# Fitting an antibody to a URI-domain endonuclease

A protein surface that mixes oily side chains, charges and exposed backbone poses a chemical problem: a binder must cover the nonpolar parts without stranding polar groups away from water. Here that surface belongs to a putative URI-domain endonuclease from Bacteroidota, and the binder is an antibody Fv.

Target sequence: MAELVDLSADRQARFKLLTMITVYAISNLKTNYIYVGMTSNLKERINRHNSGRERTTKPYLPFELIFSEVCNDRKEGRIKEKYWKSGIGKEKLKALRDSTK

Starting design: VH: EVQLVQSGAEVKKPGASVKVSCKASGYNITGYVTHWVRQAPGQGLEWIGGISLFIGETKYRQKFQGRVTMTADTSTSTVYMELSSLRSEDTAVYYCARQRGPYTYSNGGSPLDVWGQGTLVTVSS VL: DVQVTQSPSSLSASVGDRVTITCRSSQSLSGLLLFDSLSWYLHKPGKAPQLLIYEASNRASGVPDRFSGSGSGTDFTLTISSLQPEDFATYYCMQNFGNIATFGQGTKVEIK

The two are predicted to dock like this:
């Protein structure tokens, strides 16, 4: 039962981390393709993209992560995702990718 | 080569302001986060805040909120930190530092990979 | 808020000794980031801090092999396998989350 108290505190910390939202951009290594998404688990989502388990991006494998931004909640995430999906946002992301070569 | 060069040492009286510059060469500051970190005598490294021109955002440590402003001039590749209402405990060496490609994970994550030489700010009456 | 606690605050050692410094984060970020965002720095008076280790275990360019990093999640370790005279310095861990850099308190390594 003492272990239960420790698990409770640790569980709360992990729950907070899992509810945070990340807006991200990935780029195909061979073309000018950029995909923008949001997720509560960036590592898992990138793995899904690169393993071909995301239908929309599968034709454009493989991917490199070029940008991510942590958001306080899903509402902020949707606002940021919409911006980065826009034509202006994607042009900035292409410039960022190209500046890091 | 990638380099950050800071402005020279400053001596200020309590209540004044100081503005420290950090000129970057060898890279485009708009794609990177620039941080400011200080070390007071006998103390550890203390993060003050950071500026991202790419996302148009500044973040400041809570204790500096209201006294610090970070700005940049992309035409001169220079980032600035201004600290107001100076106190004697603000005496420190102030560093600017570049965050390694904060928006690309394939190249090694987010350490502070390039540092300026430091600027001593002395606040004394 | 992520908090980073470093141990010990200081130590005395002789040239050739193995030195171990630990860093503990209040939160694991491994599920949110592709990499552990923990890095280690060396700082000597009068000089800028120098990056030693990034992503918990990768040596930065030009850093000697005697420096190694390990750990994941919340517990991280910097090891100097055979202390050299030039390694007398203060060492800091730092975790970066959301473009907020959080430094440990530092570990001063002194020659005995």
């Amino acid at each position: 039962m003492a272990e239960l108290v420790d698990l409770s505190a640790d569980r709360q910390a992990r729950f907070k981390l899992l509810t945070m939202i990340t807006v991200y951009a990935i780029s195909n290594l061979k073309t000018n393709y950029i995909y923008v998404g949001m997720t509560s688990n960036l590592k898992e989502r990138i793995n899904r993209h690169n393993s071909g388990r995301e239908r929309t991006t599968k034709p454009y494998l493989p991917f490199e992560l070029i940008f991510s931004e942590v958001c306080n909640d899903r509402k902020e995430g949707r606002i940021k995702e919409k911006y980065w999906k826009s034509g202006i946002g994607k042009e900035k992301l292409k410039a960022l990718r190209d500046s890091t070569k | 080569e990638v380099q950050l060069v800071q402005s020279g040492a400053e001596v200020k009286k309590p209540g004044a302001s100081v503005k420290v510059s950090c000129k970057a060469s060898g890279y485009n500051i708009t794609g990177y986060v620039t941080h400011w970190v200080r070390q007071a005598p006998g103390q550890g490294l203390e993060w003050i805040g950071g500026i991202s021109l790419f996302i148009g955002e500044t973040k400041y440590r809570q204790k500096f909120q209201g006294r610090v402003t970070m700005t940049a001039d992309t035409s001169t590749s220079t980032v600035y930190m201004e600290l107001s209402s100076l106190r004697s405990e603000d005496t420190a060496v102030y560093y600017c530092a570049r965050q390694r490609g904060p928006y690309t994970y394939s190249n090694g994550g987010s350490p502070l990979d390039v540092w300026g030489q430091g600027t001593l700010v002395t606040v004394s009456s | 808020d992520v908090q980073v606690t470093q141990s010990p605050s200081s130590l005395s050692a002789s040239v050739g000794d193995r030195v171990t410094i630990t860093c503990r984060s209040s939160q694991s970020l491994s599920g949110l980031l592709l990499f552990d965002s923990l890095s280690w720095y060396l700082h000597k008076p009068g000089k800028a801090p120098q990056l030693l280790i990034y992503e918990a275990s990768n040596r930065a360019s030009g850093v000697p092999d005697r420096f190694s990093g390990s750990g994941s999640g919340t517990d991280f370790t910097l090891t100097i396998s055979s202390l050299q005279p030039e390694d007398f310095a203060t060492y800091y861990c730092m975790q970066n989350f959301g473009n907020i850099a959080t430094f440990g308190q530092g570990t001063k390594v002194e020659i005995k």

All structures and binding effects here are predicted from computer-generated interfaces, not measured. Binder residues carry the prefix VH or VL, and all others belong to the target. Numbering runs sequentially along each chain. Each candidate is made from, and compared with, the best design so far, called the parent.

## Candidate 1

Is the VH T104V/Y105S variant a stronger binder? No, it is predicted to bind about as well as the parent.

In CDR-H3, VH T104 only grazes I66, whereas valine rests against L96. VH Y105 lies against L65, and serine trades that contact for a hydrogen bond to S68. Gains and losses may cancel, or both may be small. The starting design remains the parent.

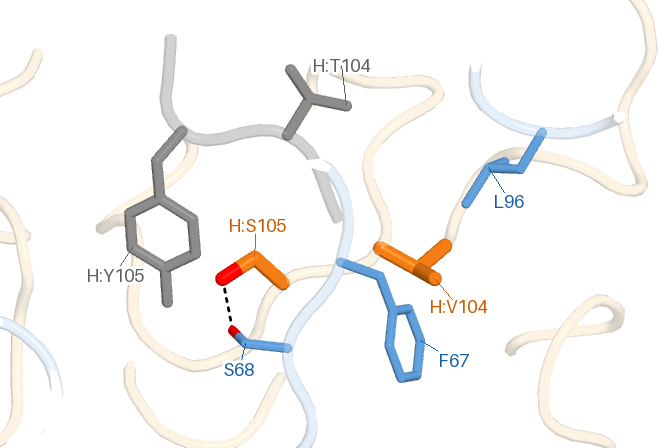
VH T104V/Y105S near target F67, S68 and L96, with the parent overlaid on the new pose, old side chains gray, new ones orange and target residues blue. The close-ups each come from a single predicted structure, whose polar contacts are dashed; the text follows the consensus of the predictions, so the two can differ.

## Candidate 2

Would VL L29F be preferred over the parent for engaging the target? Yes, it is predicted to bind better.

In CDR-L1, VL L29 hardly reaches L17, but phenylalanine packs against it, probably because the larger ring covers more of that nonpolar side chain. Elsewhere, VH N107 gains contact with E69 and a hydrogen bond to the V70 backbone. VL L29F is carried forward.

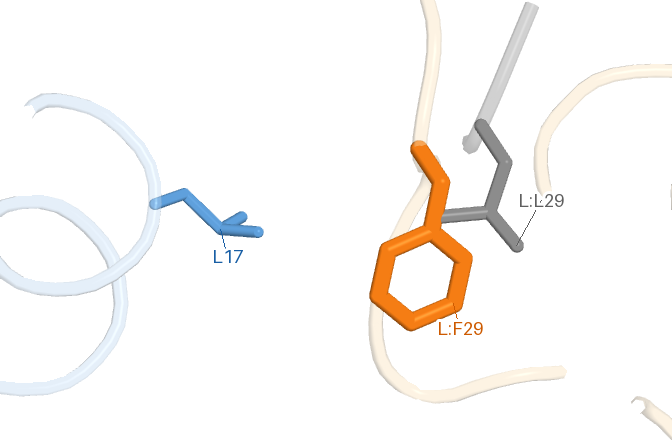
VL L29F beside target L17.

## Candidate 3

Does VH F54R/VL F97Y damage binding? It does; predicted binding suffers greatly.

In the parent, VH F54 of CDR-H2 nestles among F67, W84, K92, L93 and L96, while VL F97 of CDR-L3 covers M20 and V70. The candidate yields no reliable pose, so its contacts are unknown. Arginine plausibly suits a greasy patch beside a lysine poorly, although the added tyrosine hydroxyl could also contribute.

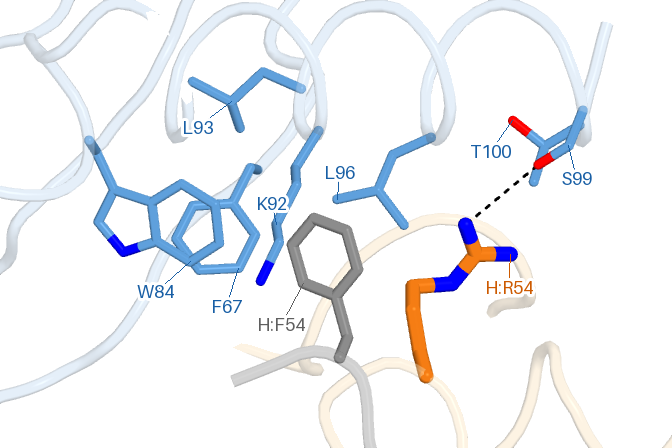
VH F54R with target F67, W84, K92, L93 and L96.

## Candidate 4

If the parent acquires VH I55E/Y103T, which way does binding move? Downward, the prediction says.

VH I55 in CDR-H2 touches F67, E69 and W84. Glutamate still packs against F67 but brings its negative charge near E69, a likely repulsion. In CDR-H3, threonine gives up the contact of VH Y103 with I66. The pose also shifts, separating VH P102 from T100 and VH N107 from E69 and V70. Neither mutation can be blamed alone.

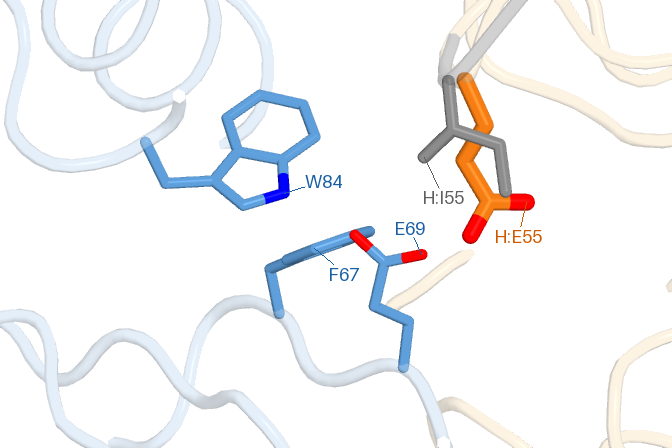
VH I55E with target F67, E69 and W84.

## Candidate 5

If VH Y103Q/VL L32Y is the only difference from the parent, does binding stay the same? No, it is expected to decrease.

VL L32 in CDR-L1 sits against M20 and I21, its backbone hydrogen-bonded to T22. Tyrosine keeps M20 but exchanges the others for packing against L17 and a hydrogen bond to that residue's backbone. VH Q103 merely brushes I66 and its surroundings. The lost contacts seem to outweigh the gains, including a new bond from VH S106 to the S68 backbone.

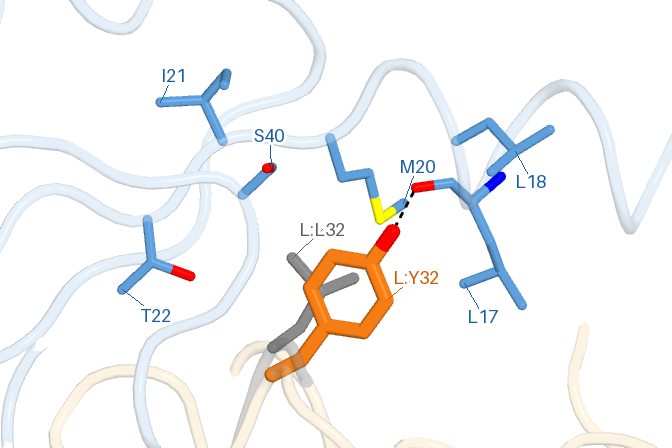
VL L32Y with target L17, M20, I21 and T22.

## Candidate 6

True or false: VL L32T boosts affinity? False; predicted affinity drops sharply.

Threonine loses the packing with M20 and I21 and the backbone bond to T22, and only skims S40 and L42. VL F29 also leaves L17, and VH N107 leaves E69 and V70. This single mutation suggests that leucine anchors CDR-L1 in a way that a shorter, more polar side chain cannot.

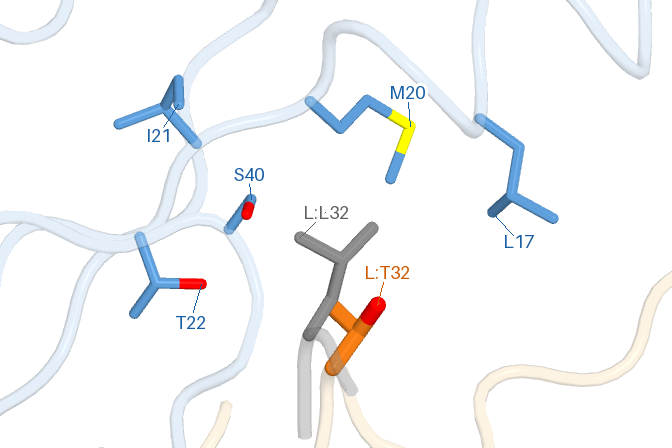
VL L32T with target M20, I21, T22 and S40.

## Candidate 7

Is the VH Y103T/VL G98Q variant a stronger binder? Yes, it is modelled as stronger.

VL G98 in CDR-L3 has no lasting contact, whereas glutamine lies against V70 and hydrogen-bonds to both the V70 backbone and N72. VH position 103 swaps I66 for T100. Elsewhere, VH S106 bonds to the S68 backbone, VL L32 reaches V70, and VH E57 is no longer near the like-charged E76. The glutamine amide is an appealing explanation, but it is not tested alone. Both mutations are carried forward.

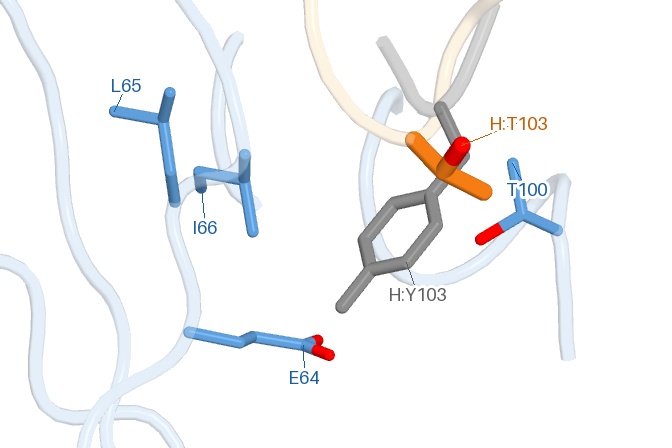
VH Y103T with target E64, L65, I66 and T100.

## Candidate 8

Would VH S106G/VL L33W be preferred over the parent? No, the parent is predicted to bind far better.

VH S106 in CDR-H3 touches F67 and hydrogen-bonds to the S68 backbone through both its backbone and its hydroxyl. VL L33 in CDR-L1 only grazes L42 and V70. No dependable pose emerges for the candidate. Glycine removes the hydroxyl and may loosen its loop, while tryptophan may be too bulky.

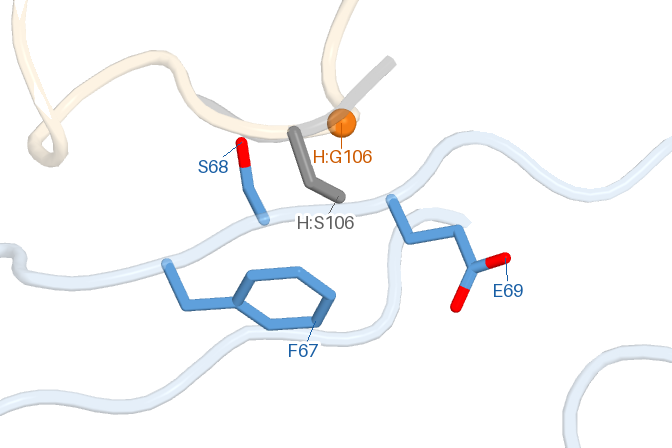
VH S106G with target F67, S68 and E69.

## Candidate 9

Does VL Q27F/F29S harm binding? It does, and the computed loss is large.

Both CDR-L1 positions meet L17 in the parent. VL F27 keeps that contact and adds A13, but VL S29 holds on to nothing. VL L32 also loses I21, VL L34 loses L65, and VH S106 loses a hydrogen bond to S68. A ring at VL position 27 apparently cannot replace the one removed.

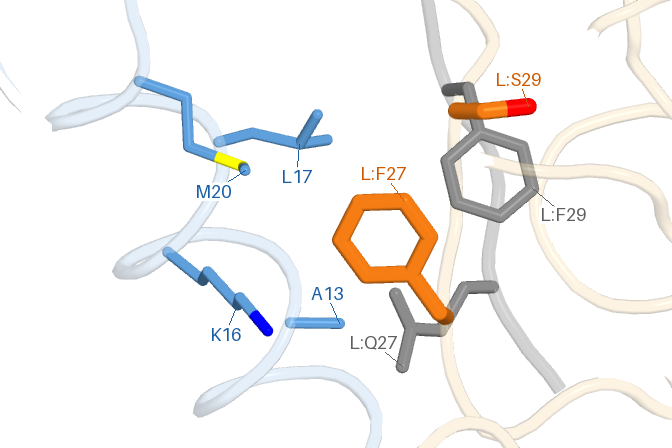
VL Q27F/F29S with target A13, K16, L17 and M20.

## Candidate 10

Suppose the parent gains VH G31I/T103Y: which way does binding go? Upward, according to the model.

VH G31 in CDR-H1 scarcely meets L96, and isoleucine supplies a nonpolar side chain that packs there. The restored VH Y103 gives up threonine's contact with T100 and only brushes L65, I66 and F67. VH E57 also ceases to sit near the like-charged E69. Covering L96 is a plausible source of the gain, though the mutations are not separated. Both are carried forward.

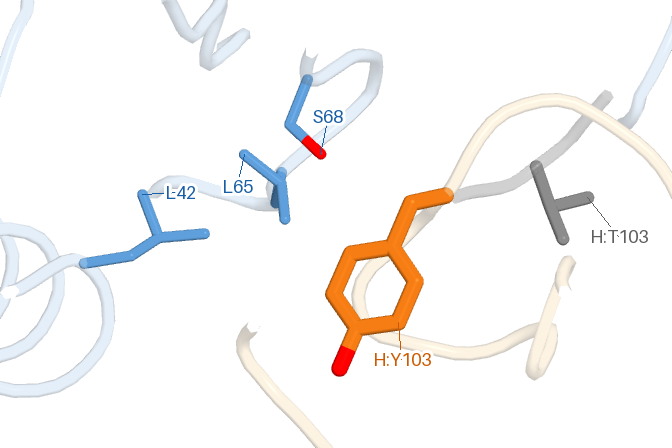
VH T103Y with target L42, L65 and S68, the parent overlaid on the new pose.

## Candidate 11

With VH F54R/VL L32V as the only difference, is binding unchanged? No, it is predicted to fall steeply.

VH F54 normally fits among F67, W84, K92 and L96, and VL L32 against M20, I21 and V70. The candidate cannot be placed with confidence. Adding charge at one nonpolar patch and shortening the side chain at the other could each be costly.

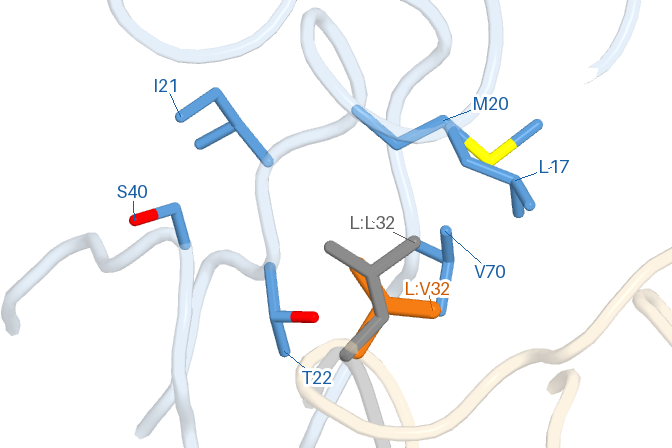
VL L32V with target M20, I21, T22 and V70.

## Candidate 12

True or false: VH I55F raises affinity? False; computed affinity goes down.

VH I55 rests on F67 and W84. Phenylalanine keeps both and adds E69, while VH Y103 gains a backbone hydrogen bond with S68. These contacts do not explain the loss, a reminder that touching more of the target need not mean fitting it better.

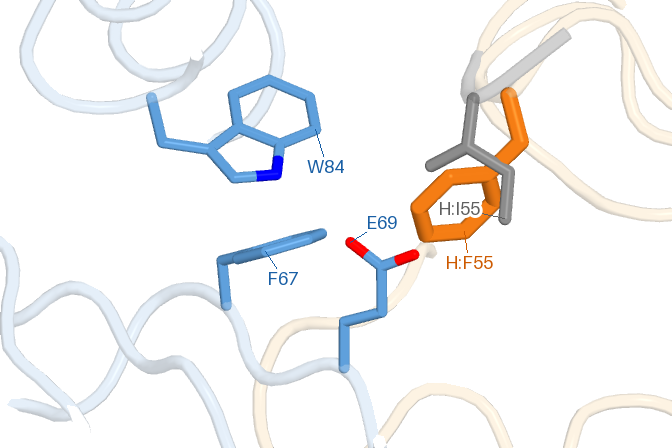
VH I55F with target F67, E69 and W84.

## Candidate 13

Does VH Y105R/L112I make a stronger binder? No, predicted binding is about the same.

Arginine gives up the packing of VH Y105 against L65 and finds no stable partner. VH position 112, also in CDR-H3, makes no lasting contact with either side chain. The tyrosine's contact therefore looks dispensable, but the parent stays.

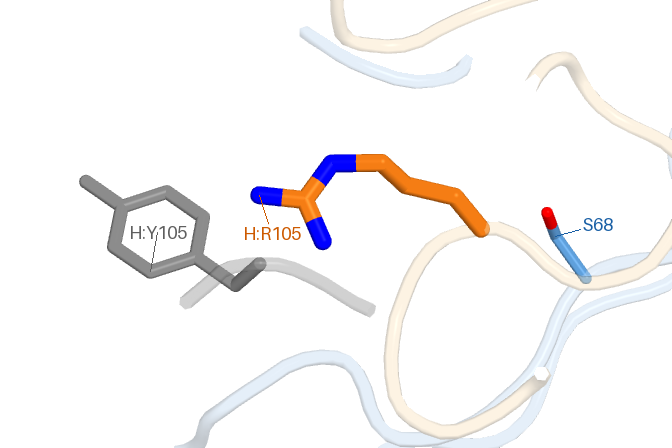
VH Y105R near target S68, the parent overlaid on the new pose.

## Candidate 14

Would VH F54V/VL L32I be the better choice for engaging the target? No, the parent is expected to bind far better.

VH V54 only grazes F67, W84 and K92, losing L96 and the backbone bond to K92. VL I32 keeps V70 and reaches L17, but loses M20, I21 and T22. The backbone bond between VL G31 and L42 disappears too. Both replacements are hydrophobic, so size and shape probably matter at one or both positions.

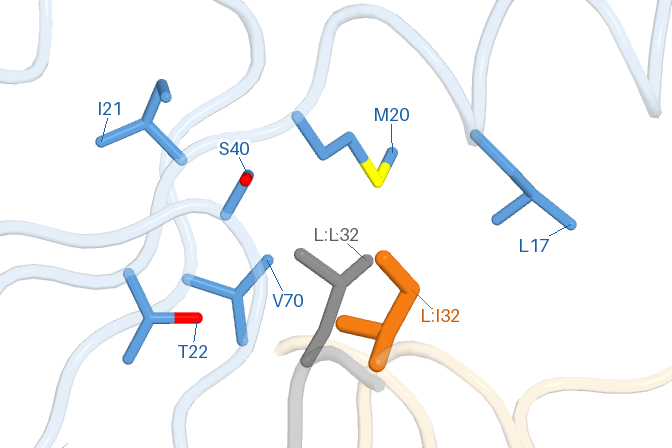
VL L32I with target L17, M20, I21, T22 and V70.

## Candidate 15

Does VH Y105R/VL F29Y damage binding? It doesn't; predicted binding is stable.

VL Y29 covers L17 as phenylalanine does, suggesting that either ring serves. VH R105 leaves L65 and this time lies against target L29 and E64. VH I55 and VH Y103 also pick up contacts, with no clear net benefit. The parent is retained.

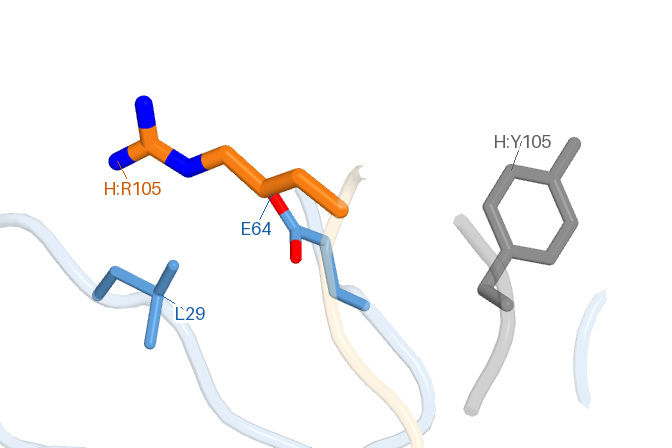
VH Y105R with target L29 and E64, the parent overlaid on the new pose.

## The best design and what this target favors

Candidate 10 is the best overall, with a confidently modelled interface and far better predicted binding than the start. It carries VH G31I and VL L29F/G98Q, with VH position 103 back at its original tyrosine.

Final design: VH: EVQLVQSGAEVKKPGASVKVSCKASGYNITIYVTHWVRQAPGQGLEWIGGISLFIGETKYRQKFQGRVTMTADTSTSTVYMELSSLRSEDTAVYYCARQRGPYTYSNGGSPLDVWGQGTLVTVSS VL: DVQVTQSPSSLSASVGDRVTITCRSSQSFSGLLLFDSLSWYLHKPGKAPQLLIYEASNRASGVPDRFSGSGSGTDFTLTISSLQPEDFATYYCMQNFQNIATFGQGTKVEIK

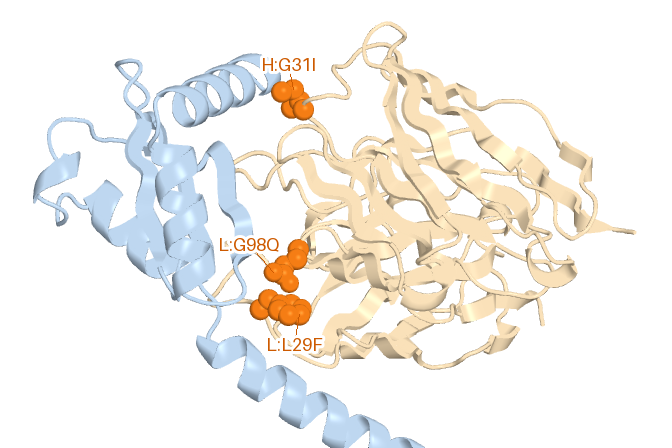
The final complex, with the target pale blue, the binder pale orange and side chains that differ from the start as orange spheres.

The predictions favor well-fitted nonpolar side chains on two patches. Around F67, W84 and L96, they favor the ring of VH F54, flanked by isoleucines at VH positions 55 and 31. Around L17, M20 and V70, they favor leucine at VL position 32 and an aromatic ring at VL position 29, with VL F97 alongside. Single mutations support VL F29, VL L32 and VH I55 directly, while the other preferences are inferred from paired changes.

Polar groups appear most useful where they meet target backbone, as VL Q98 does at V70 and VH S106 can at S68. VH position 105 tolerates varied chemistry, and VH position 103 shows no clear preference.

The predictions argue against arginine or valine at VH position 54, an acid or a larger ring at VH position 55, a small polar residue at VL position 29, and the pair VH S106G/VL L33W. They also favor leaving VL L32 alone, since every candidate that replaces it, even with a close chemical relative, fares worse.